Designing a nanobody against an Ignavibacteria SmpA/OmlA domain protein

The starting design is a 115-residue nanobody, modelled with its three CDR loops and part of its framework against a largely helical surface of the target, a lipoprotein SmpA/OmlA domain-containing protein from Ignavibacteria. Every structure and binding effect described here is computed, not measured.

Target sequence: MKKKFLFITLTLAILTSSGCYTVNTLKDQLQNWMGRTETELIHSWGAPSRDYPDGKGGKILIYNEKDYDGSTRIIQMYINKESKIYYFQVRWE

Starting nanobody: EVQLVESGGGLVQTGDSLRLSCAASGSISSLSIMAWFRQAPGKQRELVARVKFGDRTDYADFAKVRFTISRDTAKQTVYLQMSSLRPEDTAVYYCAVYTGPRPYWGQGTQVTVSS

Modelled complex:
Amino acid sequence: MKKKFLFITLTLAILTSSGCYTVNTLKDQLQNWMGRTETELIHSWGAPSRDYPDGKGGKILIYNEKDYDGSTRIIQMYINKESKIYYFQVRWE
Amino acid sequence: EVQLVESGGGLVQTGDSLRLSCAASGSISSLSIMAWFRQAPGKQRELVARVKFGDRTDYADFAKVRFTISRDTAKQTVYLQMSSLRPEDTAVYYCAVYTGPRPYWGQGTQVTVSS
């Protein structure tokens, strides 16, 4: 059982090595936005696909992007009540 | 909207040098990361080098000694100086810019190194 898990882990690491650098580079770029304002973000990235109020004066901006393979990359930028970016998440569907 | 134009590829011999260039049109933020990737036939696209915020650089292991990435921020252009080229460096080289919610990619420039 553990040997099969090890083989699966090694296979996944090999298959995602280039994807790992692509995702790592995206997350490094997103990290540079922490502490920047919503206005700066919108000016640079344009309008989000949608947004949600957080109920505390802040919001979550959603940017949906289609990758070539048809998957959707979802970037969530969290804005506090002072209009500053304080968190992000990246996921795929 | 960002468009990328790569240049400098070609057919060279083992031991030669090449300099690749990639110019971004459109506005990119000062927070952008510019990078070179390559893809050989039948292989996955792999990172070669990145120039990050503050002009910090990092390199794939195979590139650390022989390749140098640099950026001209005023021209929005990234360069890859490749030295001591080997047949194993034969690939399509792609420029990438991480400036928005998705990376932008060039069409690629072919580098072919004959023995």

Numbering runs sequentially along each chain, not by an antibody scheme, and residues are the binder's unless marked as the target's. CDR1 and CDR2 lie along the target's helical stretch from N24 to W33. CDR3 meets the same stretch and reaches on to target W45 and the strand bearing Y63 and E65, while framework R45 and L47 touch target S18 and Y21. Each mutant is made from, and compared with, the best design so far, called the reference.

1. In CDR1, I33 rests against target T25, D28 and Q29, and in CDR2, F53 leans on target N32. What do I33→H and F53→S do to binding? They are predicted to weaken it greatly. The mutant has no reliable placement on the target. Both changes replace a hydrophobic side chain with a polar one, and this mutant alone cannot separate their effects.

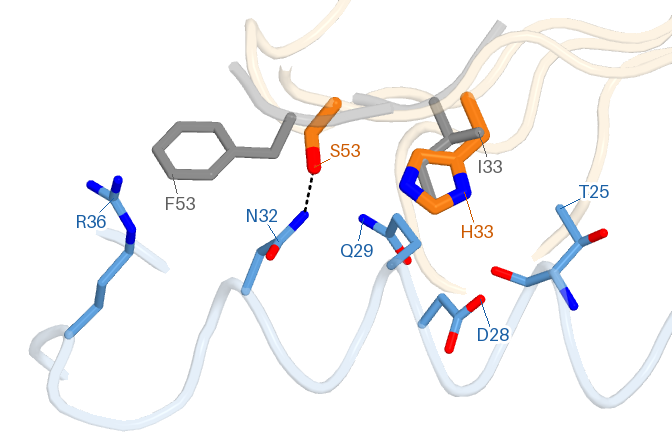
I33→H and F53→S near target T25, D28, Q29, N32 and R36, with old side chains in gray, new ones in orange and target residues in blue. Only one of the repeated predictions is pictured each time, with dashes for its possible hydrogen bonds; some don't hold up in repeat predictions, and the text doesn't count them.

2. K52 in CDR2 grazes target D28, and R102 in CDR3 forms a salt bridge with target E65. Is a colleague right that K52→R with R102→Y binds more poorly than the reference? Yes, predicted binding falls, and the pose becomes uncertain. Tyrosine has no positive charge to pair with E65, a plausible cost, though the larger arginine at 52 may contribute.

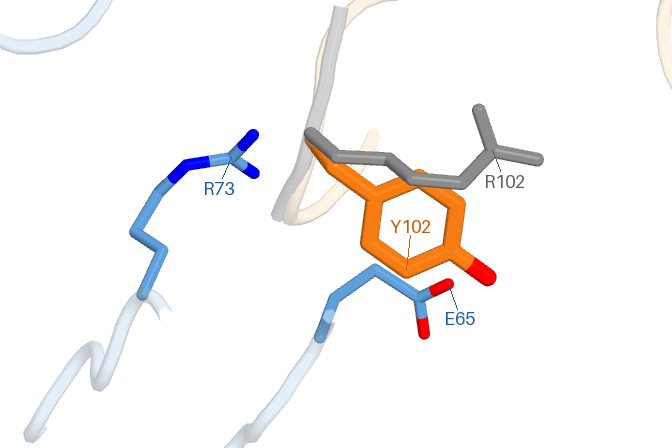
R102→Y beside target E65 and R73.

3. Y98 in CDR3 lies against target T22, T25, L26 and Q29. What is the expected outcome of Y98→N? Probably much diminished binding, with no dependable pose. Asparagine is polar, like the tyrosine hydroxyl, but is likely too short to replace a ring spanning successive turns of the helix.

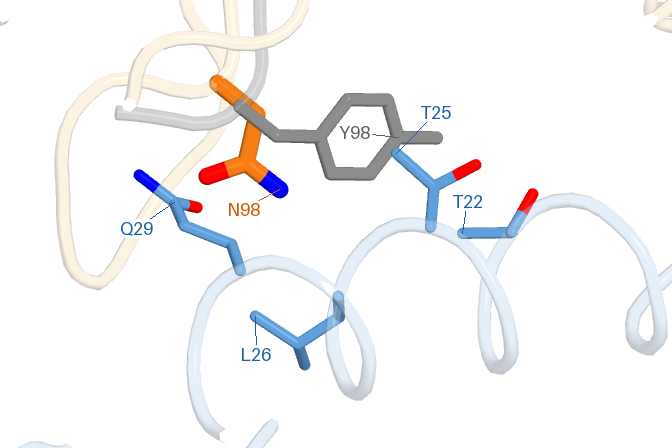
Y98→N among target T22, T25, L26 and Q29.

4. Y98→A alters that same helix contact, and R102→G alters the partner of target E65. Does binding drop? Yes, it is predicted to drop steeply, and the model cannot settle on a complex. The ring and the charge disappear together, so their shares are unknown, although mutant 3 suggests that losing the ring could suffice.

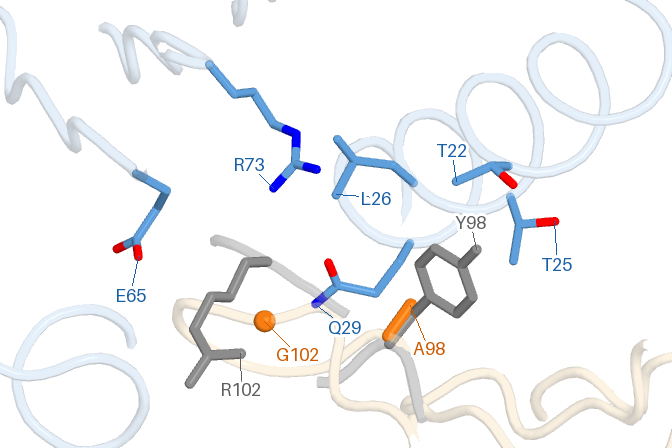
Y98→A and R102→G overlaid on the reference pose, with target T22, T25, L26, Q29, E65 and R73.

5. Next to Y98 and its helix contacts, T99 hydrogen-bonds through its backbone to target Q29 and W45. What do Y98→F and T99→I do to binding? They sharply weaken predicted binding, leaving the pose in doubt. Phenylalanine keeps the ring, so the missing hydroxyl may matter, or the bulkier isoleucine may disturb the loop.

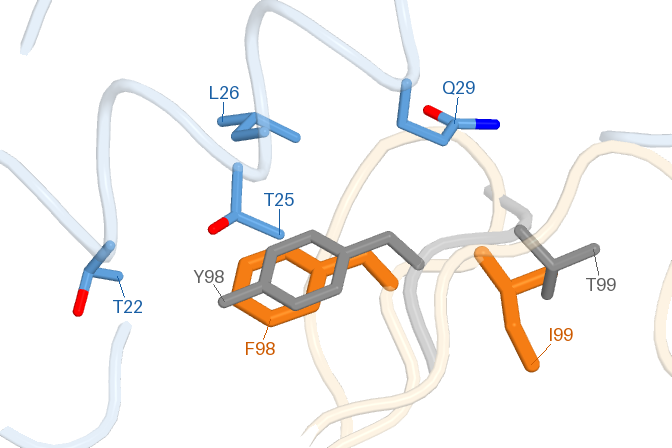
Y98→F and T99→I near target T22, T25, L26 and Q29.

6. L31 in CDR1 nestles against target N32, W33 and R36, and its backbone hydrogen-bonds to N32. Is it true that L31→E binds more poorly than the reference? Yes, far more poorly in the prediction, which finds no convincing pose. Glutamate might in principle pair with R36, but putting a charge against the tryptophan probably costs more than such a pairing returns.

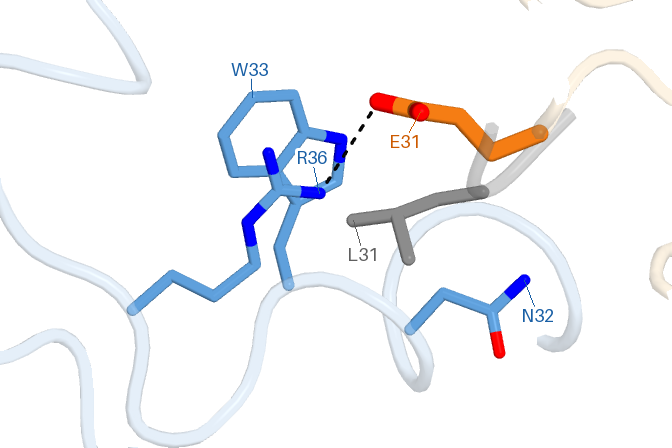
L31→E facing target N32, W33 and R36.

7. R50 in CDR2 hydrogen-bonds to target N24 and T25, and R102 pairs with target E65. What is the expected outcome of R50→Y with R102→K? Probably a large loss of binding, and the mutant cannot be placed with confidence. Lysine preserves the charge at 102, so suspicion falls on the rigid tyrosine, which is unlikely to reproduce arginine's hydrogen bonds.

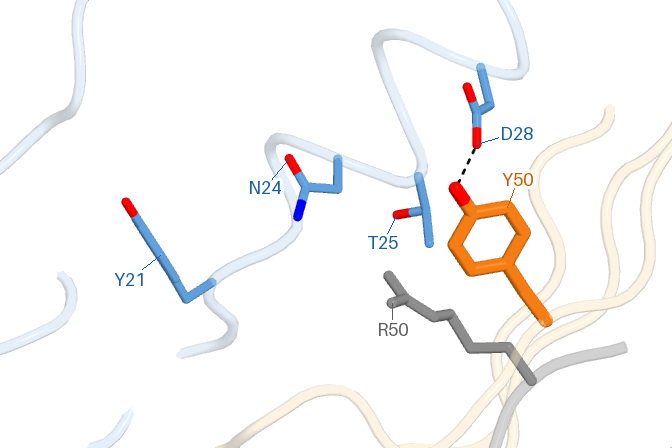
R50→Y near target Y21, N24, T25 and D28.

8. F53→L changes the CDR2 residue that leans on target N32. Does binding drop? No, predicted binding climbs substantially, and this mutant becomes the reference. Leucine still meets N32, and the backbone of P101 gains a hydrogen bond to target R73, while R50 loses its bond to target N24 and Y98 its contact with target T22. A smaller hydrophobic side chain may let the binder seat better, but the contacts do not explain so large a gain.

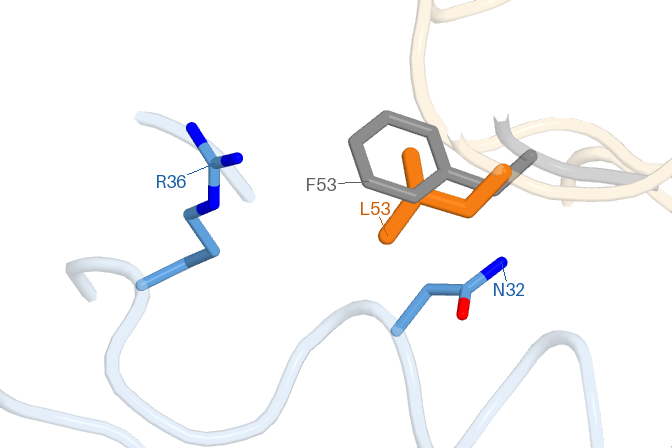
F53→L beside target N32 and R36.

9. S29 in CDR1 only brushes target W33 and S44, while Y98 now covers target T25, L26 and Q29. What do S29→K and Y98→T do to binding? They are predicted to weaken it severely, and no trustworthy pose emerges. Threonine, like asparagine and alanine, probably leaves the helix poorly covered. The lysine's own effect is unknown.

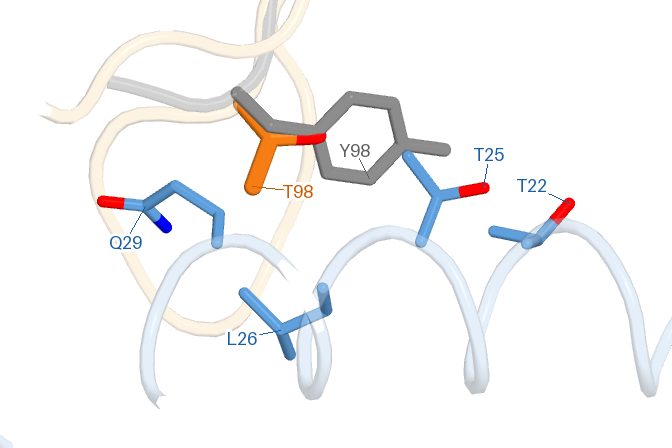
Y98→T overlaid on the reference pose, with target T22, T25, L26 and Q29.

10. In CDR3, the backbone of T99 hydrogen-bonds to target W45, and P103 just reaches target R73. Is a colleague right that T99→N with P103→I binds more poorly? No, it is predicted to bind more strongly, and both changes enter the reference. N99 merely skims target Q29, but I103 lies against R73, and Y98 regains target T22. Isoleucine's fuller contact with the long arginine side chain is a plausible reason, though neither change is tested alone.

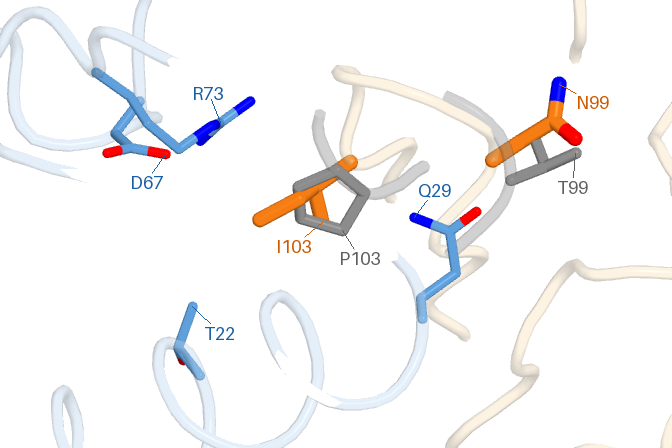
T99→N and P103→I with target T22, Q29, D67 and R73.

11. I33 still rests against target T25, D28 and Q29. What is the expected outcome of I33→H by itself? Probably unchanged binding, so the reference stays. Histidine gives up T25, keeps D28 and Q29, and hydrogen-bonds to target N32. Elsewhere R50 gains a salt bridge to target D28, Q44 meets target S18, and P101 meets target I75, all without net benefit. This tolerance points to F53→S as the problem in mutant 1, although the background differs.

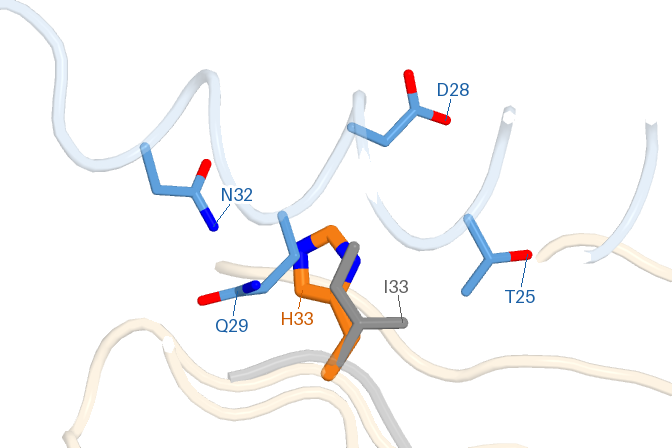
I33→H among target T25, D28, Q29 and N32.

12. S29 lightly touches target W33 and S44, and L53 sits against target N32. With S29→T and L53→F, does binding drop? Yes, predicted binding drops. T29 only grazes S44, and F53 still meets N32, but L31 loses its backbone hydrogen bond to N32. This agrees with the preference for leucine in mutant 8, though the threonine may share responsibility.

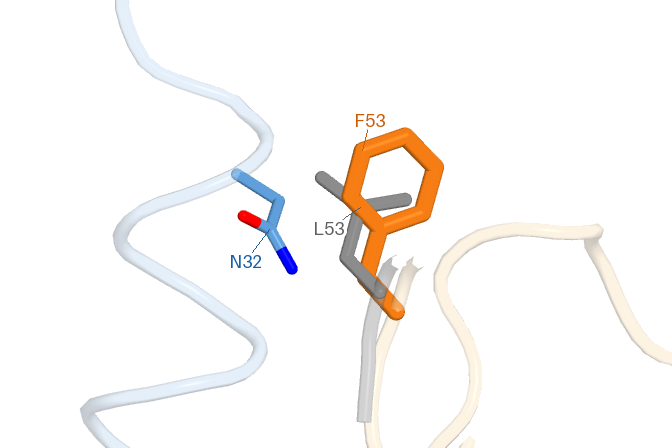
L53→F against target N32.

13. I33 contacts target T25, D28 and Q29, and R102 both lies against target E65 and pairs with its charge. What do I33→T and R102→K do to binding? They strengthen predicted binding, and both are carried forward. T33 touches only Q29, and K102 keeps the salt bridge. In the framework, F37 gains target Y21 and T22, and Q44 gains target S18, while R45 loses its backbone bond to S18. The smaller threonine may suit this polar patch and let the framework settle closer, but the credit belongs to the pair.

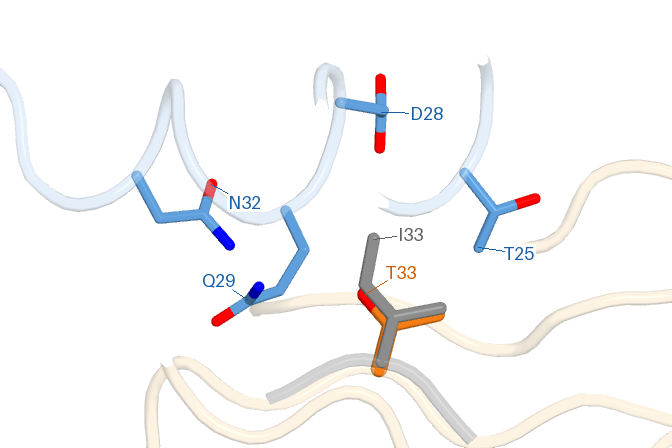
I33→T near target T25, D28, Q29 and N32.

14. P101 fits against target W45, Y63 and E65, with a backbone hydrogen bond to target R73, which I103 also touches. Is it true that P101→R with I103→W binds more poorly? Yes, the predicted loss is large, and the pose is unreliable. Both side chains grow considerably and may crowd the site. Removing proline could also loosen the loop and forfeit a compact contact with the aromatic rings.

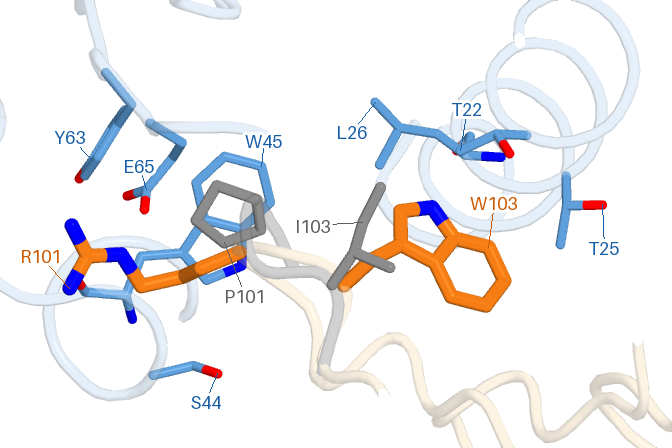
P101→R and I103→W overlaid on the reference pose, with target T22, T25, L26, S44, W45, Y63 and E65.

15. T33 touches target Q29, and I103 touches target R73. What is the expected outcome of restoring the starting residues with T33→I and I103→P? Probably much weaker binding. I33 recovers target T25 and D28, but P103 hardly reaches R73. Q44, R45 and R50 lose their links to target S18, Y68 and N24, respectively. At least one of T33 and I103 therefore seems important, perhaps for seating the whole binder.

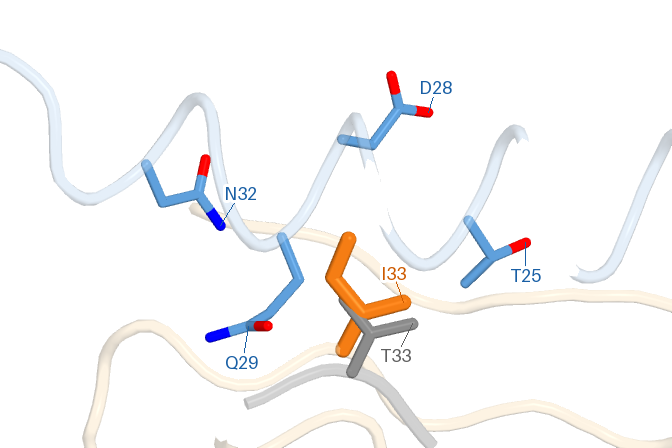
T33→I with target T25, D28, Q29 and N32.

16. K52 makes only glancing contact with target D28. With K52→Y, does binding drop? Yes, it drops heavily in the prediction, and the binder's placement becomes doubtful. So slight a contact does not explain this. Lysine may supply useful charge near D28, or the ring may not fit; the arginine in mutant 2 cannot settle the matter because it comes with another change.

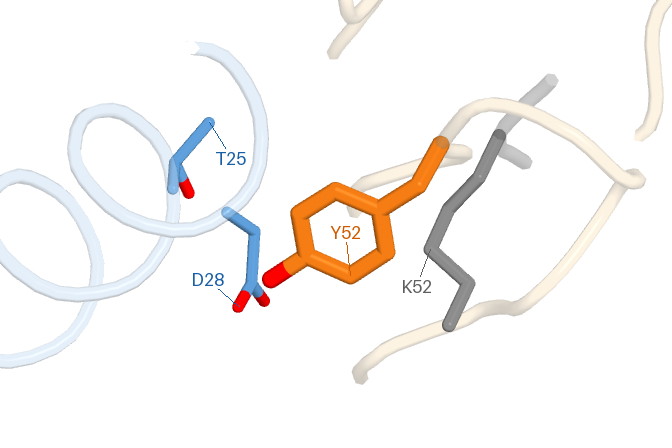
K52→Y near target T25 and D28.

17. R50 now hydrogen-bonds to target N24 and T25, lies along target T25 and D28, and forms a salt bridge with D28. What does R50→H do to binding? It greatly weakens predicted binding. Histidine keeps only T25. Y98 loses a hydrogen bond to the backbone of target T22, while L31 gains a backbone bond to target Q29. Shorter and mostly neutral, histidine probably lacks the reach and charge needed here, which also fits the tyrosine in mutant 7.

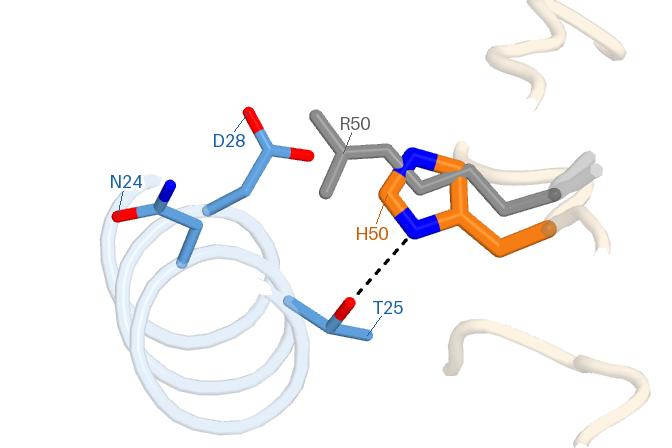
R50→H facing target N24, T25 and D28.

18. The backbone of G100 hydrogen-bonds to target Q29, and P101 contacts target W45, Y63, E65 and R73. Is a colleague right that G100→Q with P101→Q binds more poorly? Yes, far more poorly by prediction, with no credible pose. Glycine and proline have unusual backbone preferences, so two glutamines may both reshape and crowd the tip of CDR3.

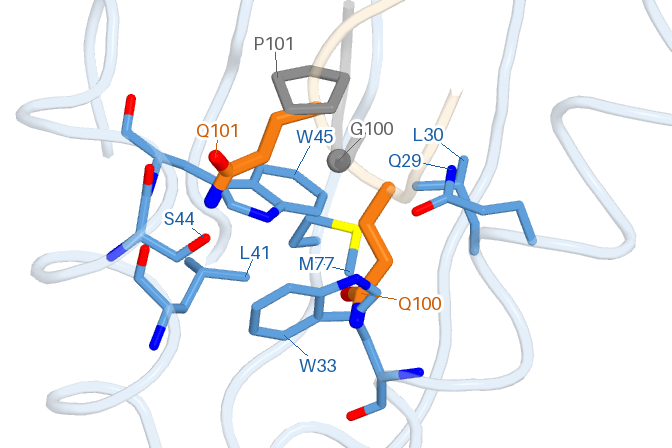
G100→Q and P101→Q overlaid on the reference pose, with target Q29, L30, W33, L41, S44, W45 and M77.

The best design overall is mutant 13, which carries I33→T, F53→L, T99→N, R102→K and P103→I. It is predicted to bind far better than the starting design, and its interface is modelled with confidence.

Final nanobody: EVQLVESGGGLVQTGDSLRLSCAASGSISSLSTMAWFRQAPGKQRELVARVKLGDRTDYADFAKVRFTISRDTAKQTVYLQMSSLRPEDTAVYYCAVYNGPKIYWGQGTQVTVSS

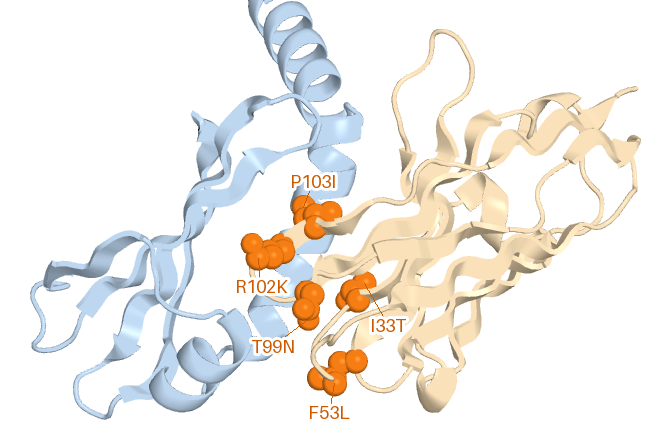
The final complex, with the target in pale blue, the binder in pale orange and side chains that differ from the start as orange spheres.

Along the target's helical face, the predictions favor tyrosine at 98, covering target T25, L26 and Q29 and hydrogen-bonding to the backbone of target T22. They favor arginine at 50 for target N24, T25 and D28, and leucine at both 31 and 53 around target N32. Position 33 accepts a polar side chain, with threonine in the best design, and position 52 is best left as lysine.

Toward the target's strands, they favor keeping G100 and P101, with the proline against target W45 and Y63, a positive charge at 102 for target E65, and isoleucine at 103 against target R73. Framework F37, Q44, R45, E46, L47 and W105 add contacts around target S18, Y21, T22 and Y68, but are never varied.

The clearest things to avoid, each tested alone, are asparagine at 98, glutamate at 31, histidine at 50 and tyrosine at 52. Paired changes also argue against other replacements at 98, serine at 53, losing the charge at 102 and enlarging the tip of CDR3. The predicted gains come from modest changes around the main contacts, and extra contacts alone do not guarantee one.